Antibody Fv design against a muconolactone isomerase domain-containing protein

The target is a muconolactone isomerase domain-containing protein from Bacteroidota.

Target sequence: MARLSGKIRCNFAYTIKHKIMENQKNNIPDFTTPTTKILAIGRWTEKGLNPETRLPVMTKEVPATVRLYLTGAIEMWYVKPDLSGVVFIMNVADVDTAHQLLEKLPLGQAGMMEFDYTPLGPITPLRFLLSEEDAA

Starting Fv, numbered sequentially along each chain: VH: EVQLVESGGGLVQPGGSLRLSCAASGLTLSNRIMSWVRQAPGKGLEWVSVFFSGRNRSNADSVKGRFTISRDNSKNTLYLQMNSLRAEDTAVYYCARTRGMHGLGVWGQGTTVTVSS VL: DIQMTQSPSSLSASVGDRVTITCRASQSIDTFLNWYQQKPGKAPKLLIYAADNLESGVPSRFSGSGSGTDFTLTISSLQPEDFAIYYCQETWKILTPSTFGPGTKVDIK

A model of the two together, with the target as the first chain:
């Protein structure tokens, strides 16, 4: 059985290598991923650094953000430990929708917070771990 | 301080091609929404192309199928490949950064494209 | 998609005058509206964002108002350096090229 074990191991490695070479030869695999989430990182503007003007807006911000969360549009949200900003994972498929939802909130409307957006999607390269038999 | 510097403009015949470059300093482009805005002589502003990453890009209808926006992160440079140029593409082309609701807060000085026989 | 119009297309006014420029969107864009100033031979400069927020370094004589479809830029006391063309822009979408208004030229008399 040692020869059969070695042959199985060699055939497995050959199969993986052959699949990679076939994909390179015939067609490059499409590892692009659809956008299914948006990461949004909020940062204070200069206007948002003044605590006297920020506090009244913050009292409106929290309920508005909770209402947005309860629609299902916010999957996860956090503050940064240094209090420099906020992080959202949005359940939306495009940056324009995340922009419209988040920058409608009181801090965005007051010009006190700006956002950077990063589209996210499934980790499609993980399909490389699937065997030909599982794909069938 | 943030600077955007456009280059690659010039005189080209109709049907020709040009590639515009926008080199950034003081700003890393890889996590930013970047745009090309053009202005024909004596005319208003036209937002012609926008890029963030991968499939998150779009062109105005006026240039759809002819222009391709792209970015090289290792060179921190945005590109606009312009093919099948027409006389109406004659304009100053600006590179700009979009900041969500804050809009186009950082602009380059522009590069001139002239399309004529 | 969203079309922007501006009124008037041009105007002349004296130093010290109050100047009002209007912008209209073809559909509601909430407060997602910016104003830019452009002087000859220069790139545009952001003045107002989110309808009524003054950009840092912009003089307080500039102000914006409106929501939905109708927006106004006001210069409370026109100065000689305010000779320029003023553009509105919808920011309802940021990954789709949007429309600028056609511009309003302000001449100082």
């Amino acid at each position: 059985m040692a020869r059969l074990s070695g042959k199985i191991r060699c055939n497995f490695a050959y199969t993986i290598k052959h699949k990679i070479m076939e994909n390179q030869k015939n067609n490059i695999p499409d590892f692009t991923t659809p956008t299914t989430k948006i990461l949004a990182i909020g940062r204070w503007t200069e206007k948002g650094l003044n605590p006297e003007t920020r506090l009244p807006v913050m009292t409106k911000e929290v309920p508005a953000t909770v209402r947005l969360y309860l629609t299902g549009a916010i999957e996860m949200w956090y503050v940064k430990p240094d209090l420099s900003g906020v992080v959202f994972i949005m359940n939306v498929a495009d940056v324009d929708t995340a922009h419209q939802l988040l920058e409608k909130l009181p801090l965005g409307q007051a010009g006190m917070m700006e956002f950077d957006y990063t589209p996210l999607g499934p980790i499609t390269p993980l399909r490389f771990l699937l065997s030909e038999e599982d794909a069938a | 301080e943030v600077q955007l510097v456009e280059s690659g403009g010039g005189l080209v015949q109709p049907g020709g091609s040009l590639r515009l470059s926008c080199a950034a300093s003081g700003l890393t482009l890889s996590n930013r929404i970047m745009s090309w805005v053009r202005q024909a002589p004596g005319k208003g502003l036209e937002w012609v192309s926008v890029f963030f990453s991968g499939r998150n890009r779009s062109n105005a209808d006026s240039v759809k199928g002819r222009f391709t926006i792209s970015r090289d992160n290792s060179k921190n440079t945005l590109y606009l490949q312009m093919n099948s140029l027409r006389a109406e593409d004659t304009a100053v082309y600006y590179c700009a950064r979009t900041r969500g609701m804050h809009g186009l807060g950082v602009w380059g000085q522009g590069t001139t494209v002239t399309v004529s026989s | 998609d969203i079309q922007m119009t501006q009124s008037p297309s041009s105007l002349s006014a004296s130093v010290g005058d109050r100047v009002t420029i209007t912008c209209r969107a073809s559909q509601s864009i909430d407060t997602f509206l910016n104003w830019y100033q452009q002087k000859p031979g220069k790139a545009p400069k952001l003045l107002i964002y989110a309808a009524d927020n003054l950009e840092s370094g912009v003089p307080s004589r500039f102000s914006g108002s409106g929501s939905g479809t109708d927006f106004t830029l006001t210069i409370s006391s026109l100065q000689p350096e305010d000779f320029a063309i003023y553009y509105c822009q919808e920011t309802w979408k940021i990954l789709t090229p949007s429309t600028f208004g056609p511009g309003t030229k302000v001449d100082i008399k």

All structures here are predicted, and every verdict on binding comes from scoring them, not from measurement.

The first variant is heavy-chain S53D, in CDR-H2, where the serine has no steady target contact. It is predicted to improve binding and becomes the working design. The aspartate only grazes target P119, and heavy-chain F52 stops packing on target Y117, so the contacts do not explain the gain.

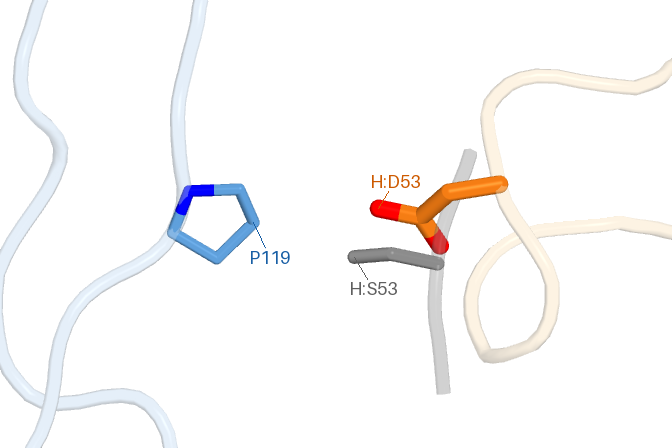
Heavy-chain S53D beside target P119, with the old side chain gray, the new one orange and target residues blue. The close-ups each come from a single predicted structure, whose polar contacts are dashed; some don't hold up in repeat predictions, and the text doesn't count them.

Light-chain W92N changes a CDR-L3 tryptophan that packs on target Q100 and hydrogen-bonds to it through the backbone. Predicted affinity decreases sharply, and the mutation is dropped. No reliable pose emerges. Asparagine could still make a backbone bond, so the loss of the broad ring is the likelier cause.

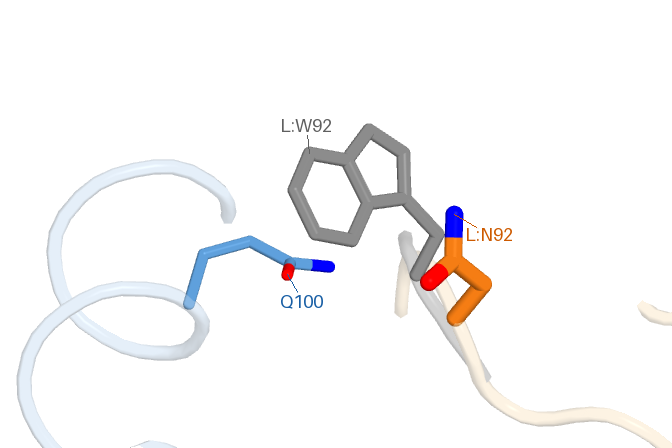
Light-chain W92N with target Q100.

Light-chain I94Q alters a residue in the same loop that packs on target H99 and makes a backbone hydrogen bond to target D96. The variant is far inferior by the score and is set aside. Its placement on the target is uncertain; a flexible polar amide is probably a poor substitute for a compact hydrophobic side chain here.

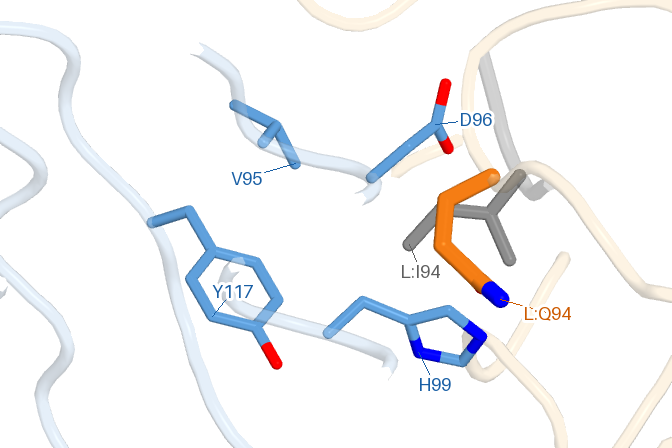
Light-chain I94Q, overlaid on the earlier pose, with target V95, D96, H99 and Y117.

Heavy-chain D53G removes the aspartate side chain that brushes target P119. Predicted binding is greatly reduced, so D53 stays. The complex cannot be modelled with confidence. Since serine and aspartate both support a pose with little or no contact, glycine may be making CDR-H2 too flexible.

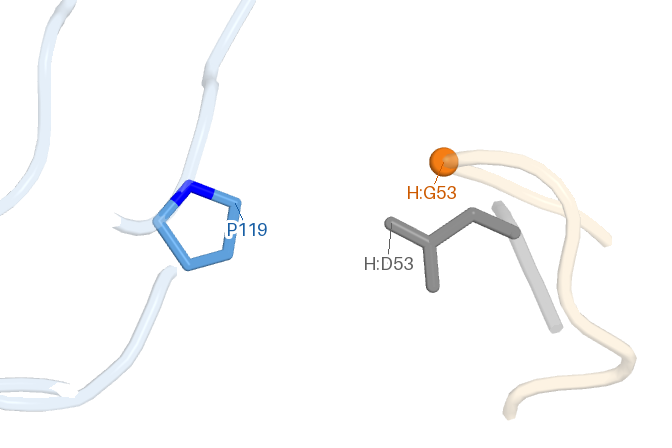
Heavy-chain D53G near target P119.

Heavy-chain G100I puts a branched side chain on a CDR-H3 glycine that lightly contacts target H99 and E103. This is expected to be a much weaker binder and is rejected. There is no dependable pose to inspect, but isoleucine may crowd the target helix or forbid a backbone shape that glycine allows.

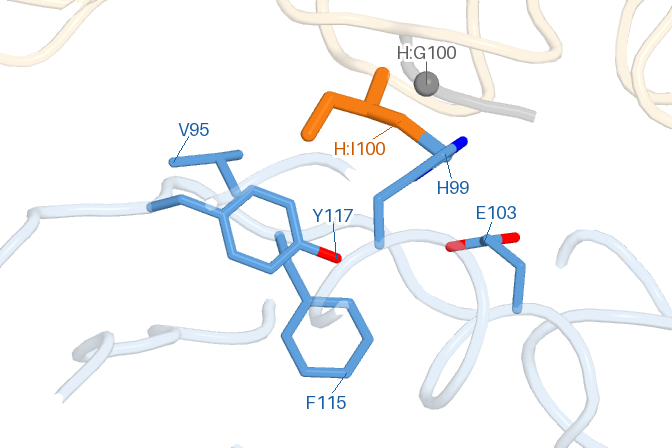
Heavy-chain G100I among target V95, H99, E103, F115 and Y117.

Light-chain F32A shortens a CDR-L1 phenylalanine that lies across target H99, Q100, E103 and K104. The mutation is predicted to impair binding severely and is not kept. The model finds no convincing pose, plausibly because a methyl group cannot cover the two helical turns that the ring spans.

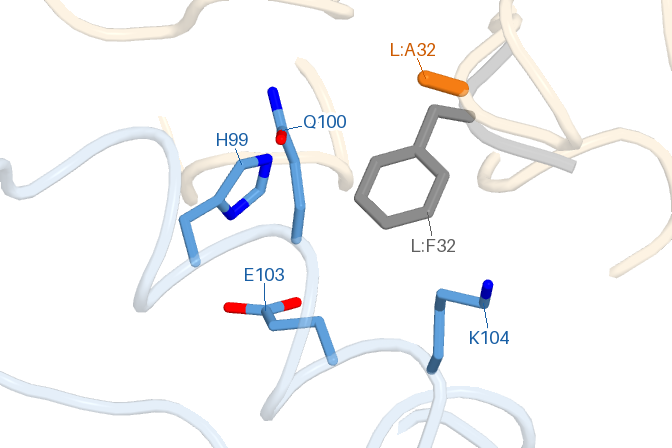
Light-chain F32A, overlaid on the earlier pose, with target H99, Q100, E103 and K104.

Light-chain F32Q offers those same four target residues a polar side chain of intermediate size. Predicted affinity decreases steeply, and F32 remains. Again the pose is unresolved. Taken with the alanine result, this suggests that the patch, though polar, favors a flat, hydrophobic ring laid against its side chains.

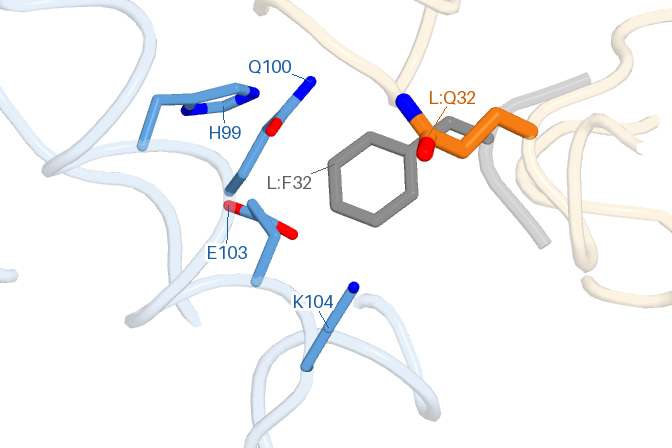
Light-chain F32Q with target H99, Q100, E103 and K104.

The next variant combines heavy-chain F52W/R55V with light-chain T91Q. In CDR-H2, F52 packs on target P119 and R55 hydrogen-bonds to the backbone of target T33; in CDR-L3, the T91 backbone bonds to target H99. The combination is far inferior by the score and is discarded. It yields no trustworthy pose. Valine cannot make arginine's side-chain bond, and the two larger residues may not fit, but no single mutation can be blamed.

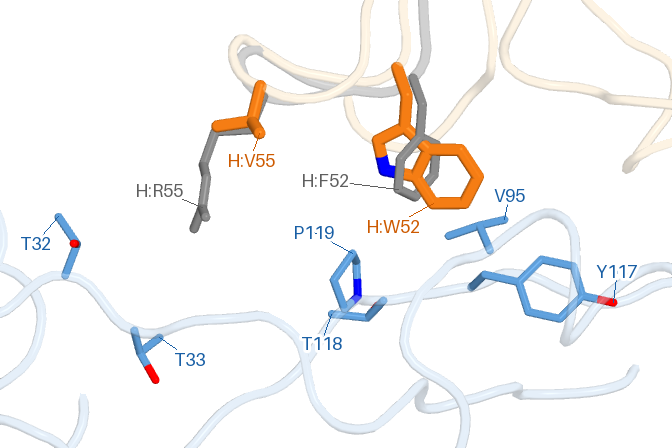
Heavy-chain F52W/R55V with target T32, T33, V95, Y117, T118 and P119.

Heavy-chain G105A adds a methyl group at a CDR-H3 position with no steady target contact. Predicted binding is improved, and this becomes the working design. The alanine also stays clear of the target. Elsewhere, heavy-chain F52 gains packing on target T118, heavy-chain R55 packs on and hydrogen-bonds to target T32, and heavy-chain R32 loses its salt bridge to target D116. The benefit looks indirect, perhaps from a stiffer loop that seats the heavy chain differently.

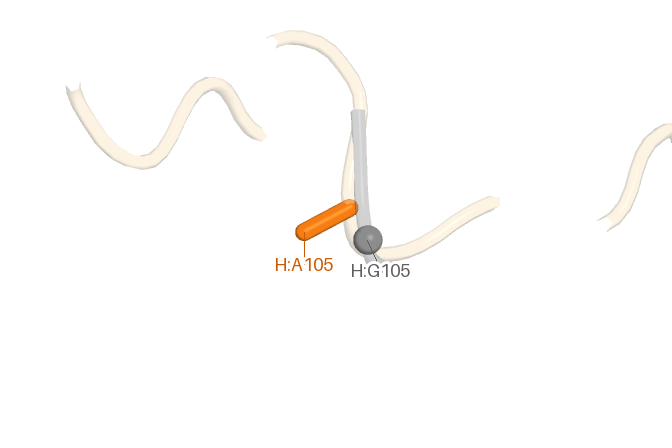
Heavy-chain G105A, with the earlier binder overlaid on the new pose and no target residue near enough to draw.

Heavy-chain R32K is then paired with light-chain Y49N/I94M. R32, in CDR-H1, now only skims target D116. Framework residue Y49 packs on target G111 and hydrogen-bonds to its backbone, while I94 packs on target V95, H99 and Y117 and keeps its backbone bond to target D96. The variant is expected to be a far weaker binder, and none of it is kept. No credible pose is found. Disturbing either light-chain packing site could account for this, but the three effects cannot be separated.

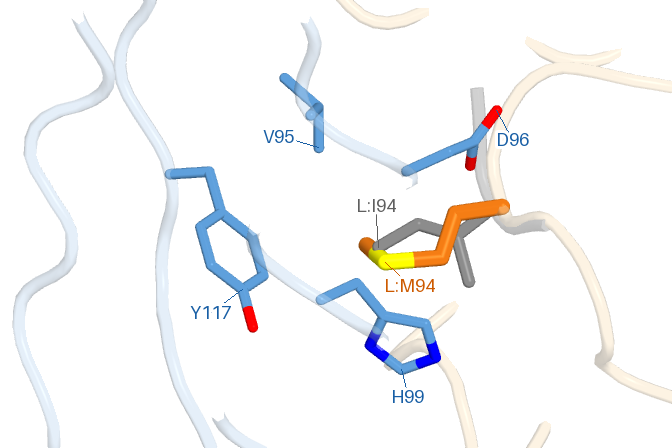
Light-chain I94M with target V95, D96, H99 and Y117.

Light-chain L95R changes a CDR-L3 leucine that packs on target V95 and bonds to target D96 through its backbone. Predicted binding is essentially unchanged, so the working design stands. Arginine keeps both contacts and also packs on D96, but the pose shifts. Heavy-chain N31 and R32 pick up contacts along target R43 to T45, while heavy-chain F52 leaves target T118 and P119 and heavy-chain R55 loses its bond to target T32. The gains and losses appear to cancel.

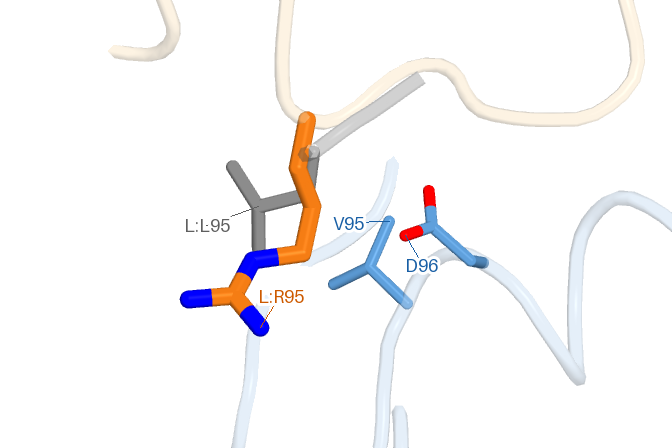
Light-chain L95R with target V95 and D96.

Heavy-chain H102R/L104M comes together with light-chain T91N. In CDR-H3, H102 packs on and hydrogen-bonds to target E114, and L104 has no steady target contact; T91 makes its backbone bond to target H99. Predicted affinity increases, and all three enter the working design. R102 forms a salt bridge with E114, M104 remains off the target, and N91 preserves the backbone bond. Heavy-chain R55 also gains a salt bridge to target D30, and heavy-chain R97 no longer sits close to the like charge of target R43. Better charge pairing is a plausible reason, though no mutation is tested alone.

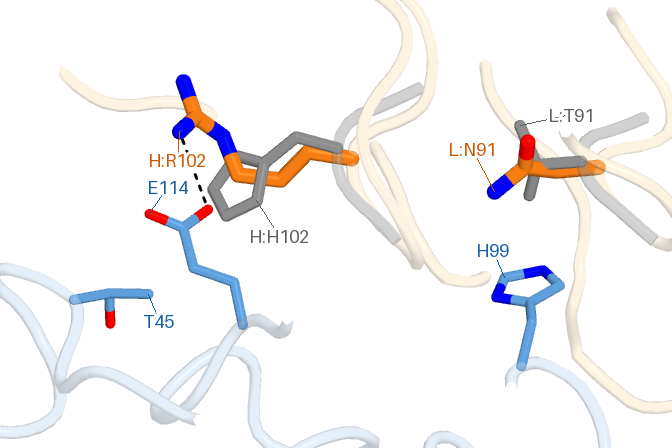
Heavy-chain H102R and light-chain T91N with target T45, H99 and E114.

Heavy-chain T98N alters a CDR-H3 residue without steady target contact. The score is about level, and the mutation is not adopted. Asparagine makes no steady contact either. Heavy-chain R32 regains its salt bridge to target D116, but it and heavy-chain R97 come near the positive target R43. Heavy-chain R55 loses its bonds to target D30 and T32, and heavy-chain F52 its packing on target T118. The rearrangement seems to bring no net benefit.

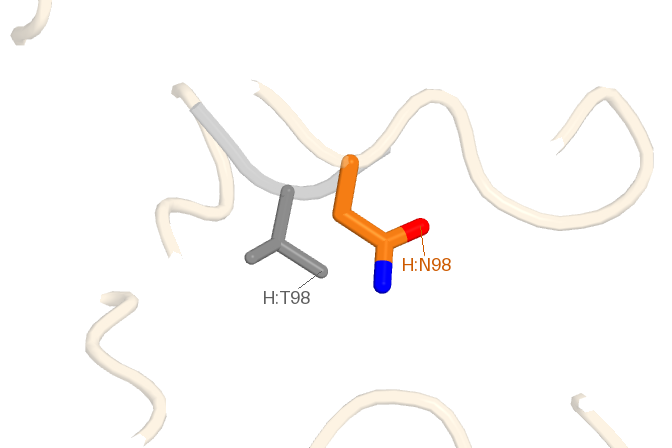
Heavy-chain T98N, with no target residue near enough to draw.

Another variant joins heavy-chain I33T/R55N to light-chain I94L. I33, in CDR-H1, grazes target V95. R55 pairs with target D30 and both packs on and hydrogen-bonds to target T32 and T33, while I94 sits against target V95, H99 and Y117. The set is predicted to impair binding and is left out. The threonine has no steady contact, the asparagine retains only packing on target T32, and the leucine keeps the isoleucine's contacts. Losing arginine's reach and charge is the most visible change, but it need not be the cause.

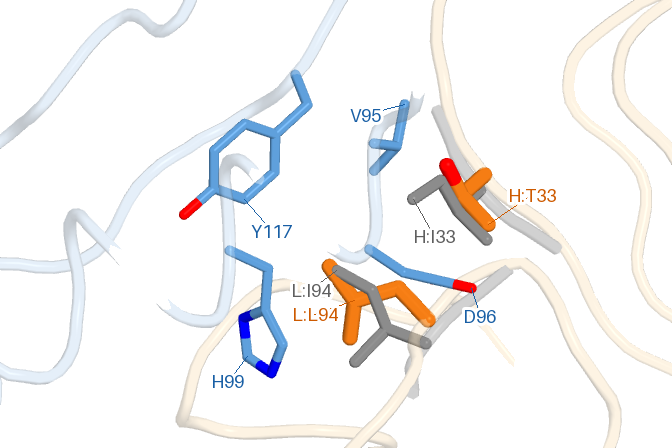
Light-chain I94L and heavy-chain I33T with target V95, D96, H99 and Y117.

Heavy-chain R99H replaces a CDR-H3 arginine that forms a salt bridge with target E114. Predicted binding holds about steady, and the working design keeps R99. The histidine hardly reaches E114, and the bridge from heavy-chain R55 to target D30 also disappears. Neither bridge seems essential, perhaps because heavy-chain R102 still pairs with E114.

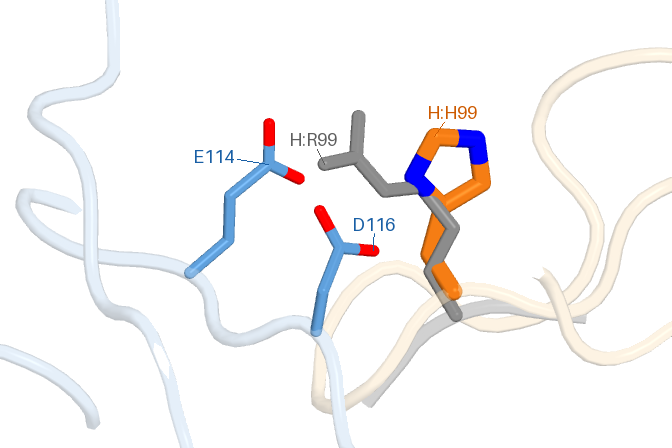
Heavy-chain R99H with target E114 and D116.

Light-chain I94L, on its own, swaps an isomer into the site formed by target V95, H99 and Y117, beside the backbone bond to target D96. The variant is inferior by the score, so I94 stays. Leucine keeps all these contacts, yet light-chain T96 loses its hydrogen bond to target D96, and heavy-chain R55 its bridge to target D30. Isoleucine's branching next to the backbone may hold CDR-L3 in a better shape. This mutation could also account for the decline seen with heavy-chain I33T/R55N, leaving their effect unknown.

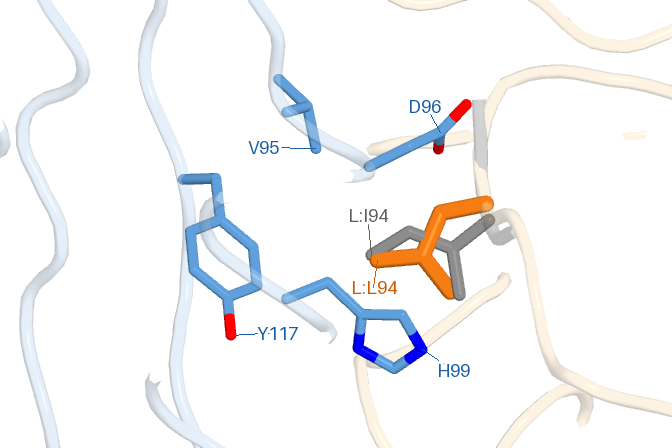
Light-chain I94L with target V95, D96, H99 and Y117.

The best design overall carries heavy-chain S53D/H102R/L104M/G105A and light-chain T91N. It is expected to be a much stronger binder than the start, although its modelled interface is only moderately confident.

Final sequence: VH: EVQLVESGGGLVQPGGSLRLSCAASGLTLSNRIMSWVRQAPGKGLEWVSVFFDGRNRSNADSVKGRFTISRDNSKNTLYLQMNSLRAEDTAVYYCARTRGMRGMAVWGQGTTVTVSS VL: DIQMTQSPSSLSASVGDRVTITCRASQSIDTFLNWYQQKPGKAPKLLIYAADNLESGVPSRFSGSGSGTDFTLTISSLQPEDFAIYYCQENWKILTPSTFGPGTKVDIK

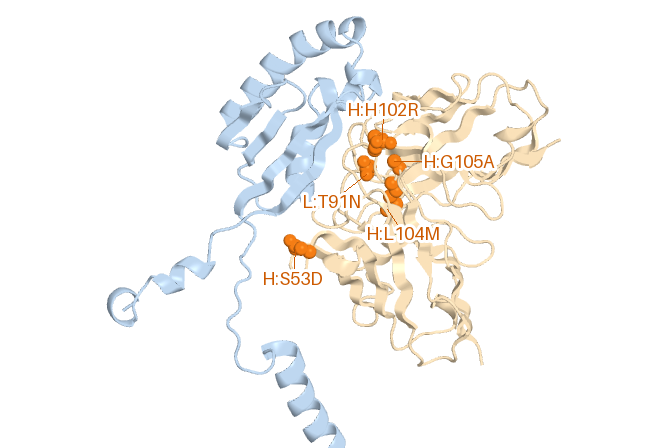
The whole final complex, with the target pale blue, the binder pale orange and side chains that differ from the start as orange spheres.

The predictions favor close light-chain packing along the target helix from V95 to K104. That means an aromatic ring at light-chain 32 across target H99, Q100, E103 and K104, tryptophan at light-chain 92 on target Q100, and isoleucine at light-chain 94 against target V95, H99 and Y117. CDR-L3 backbone bonds to target D96, H99 and Q100 accompany this packing, and light-chain 95 accepts either leucine or arginine.

On the heavy chain, the favored design presents arginines at 97 and 102 to the acidic target D116 and E114, while the arginine at 99 appears replaceable by histidine. Heavy-chain F52 on target T118 and P119, heavy-chain R55 on the target loop from D30 to T33, and light-chain Y49 on target G111 are reasonable to retain, though they are changed only in combinations. Positions with little or no contact also count, with aspartate preferred at heavy-chain 53 and alanine at heavy-chain 105. The models argue against small or polar replacements for the two light-chain rings at 32 and 92, even a leucine at light-chain 94, glycine at heavy-chain 53, and a bulky branched residue in place of heavy-chain G100.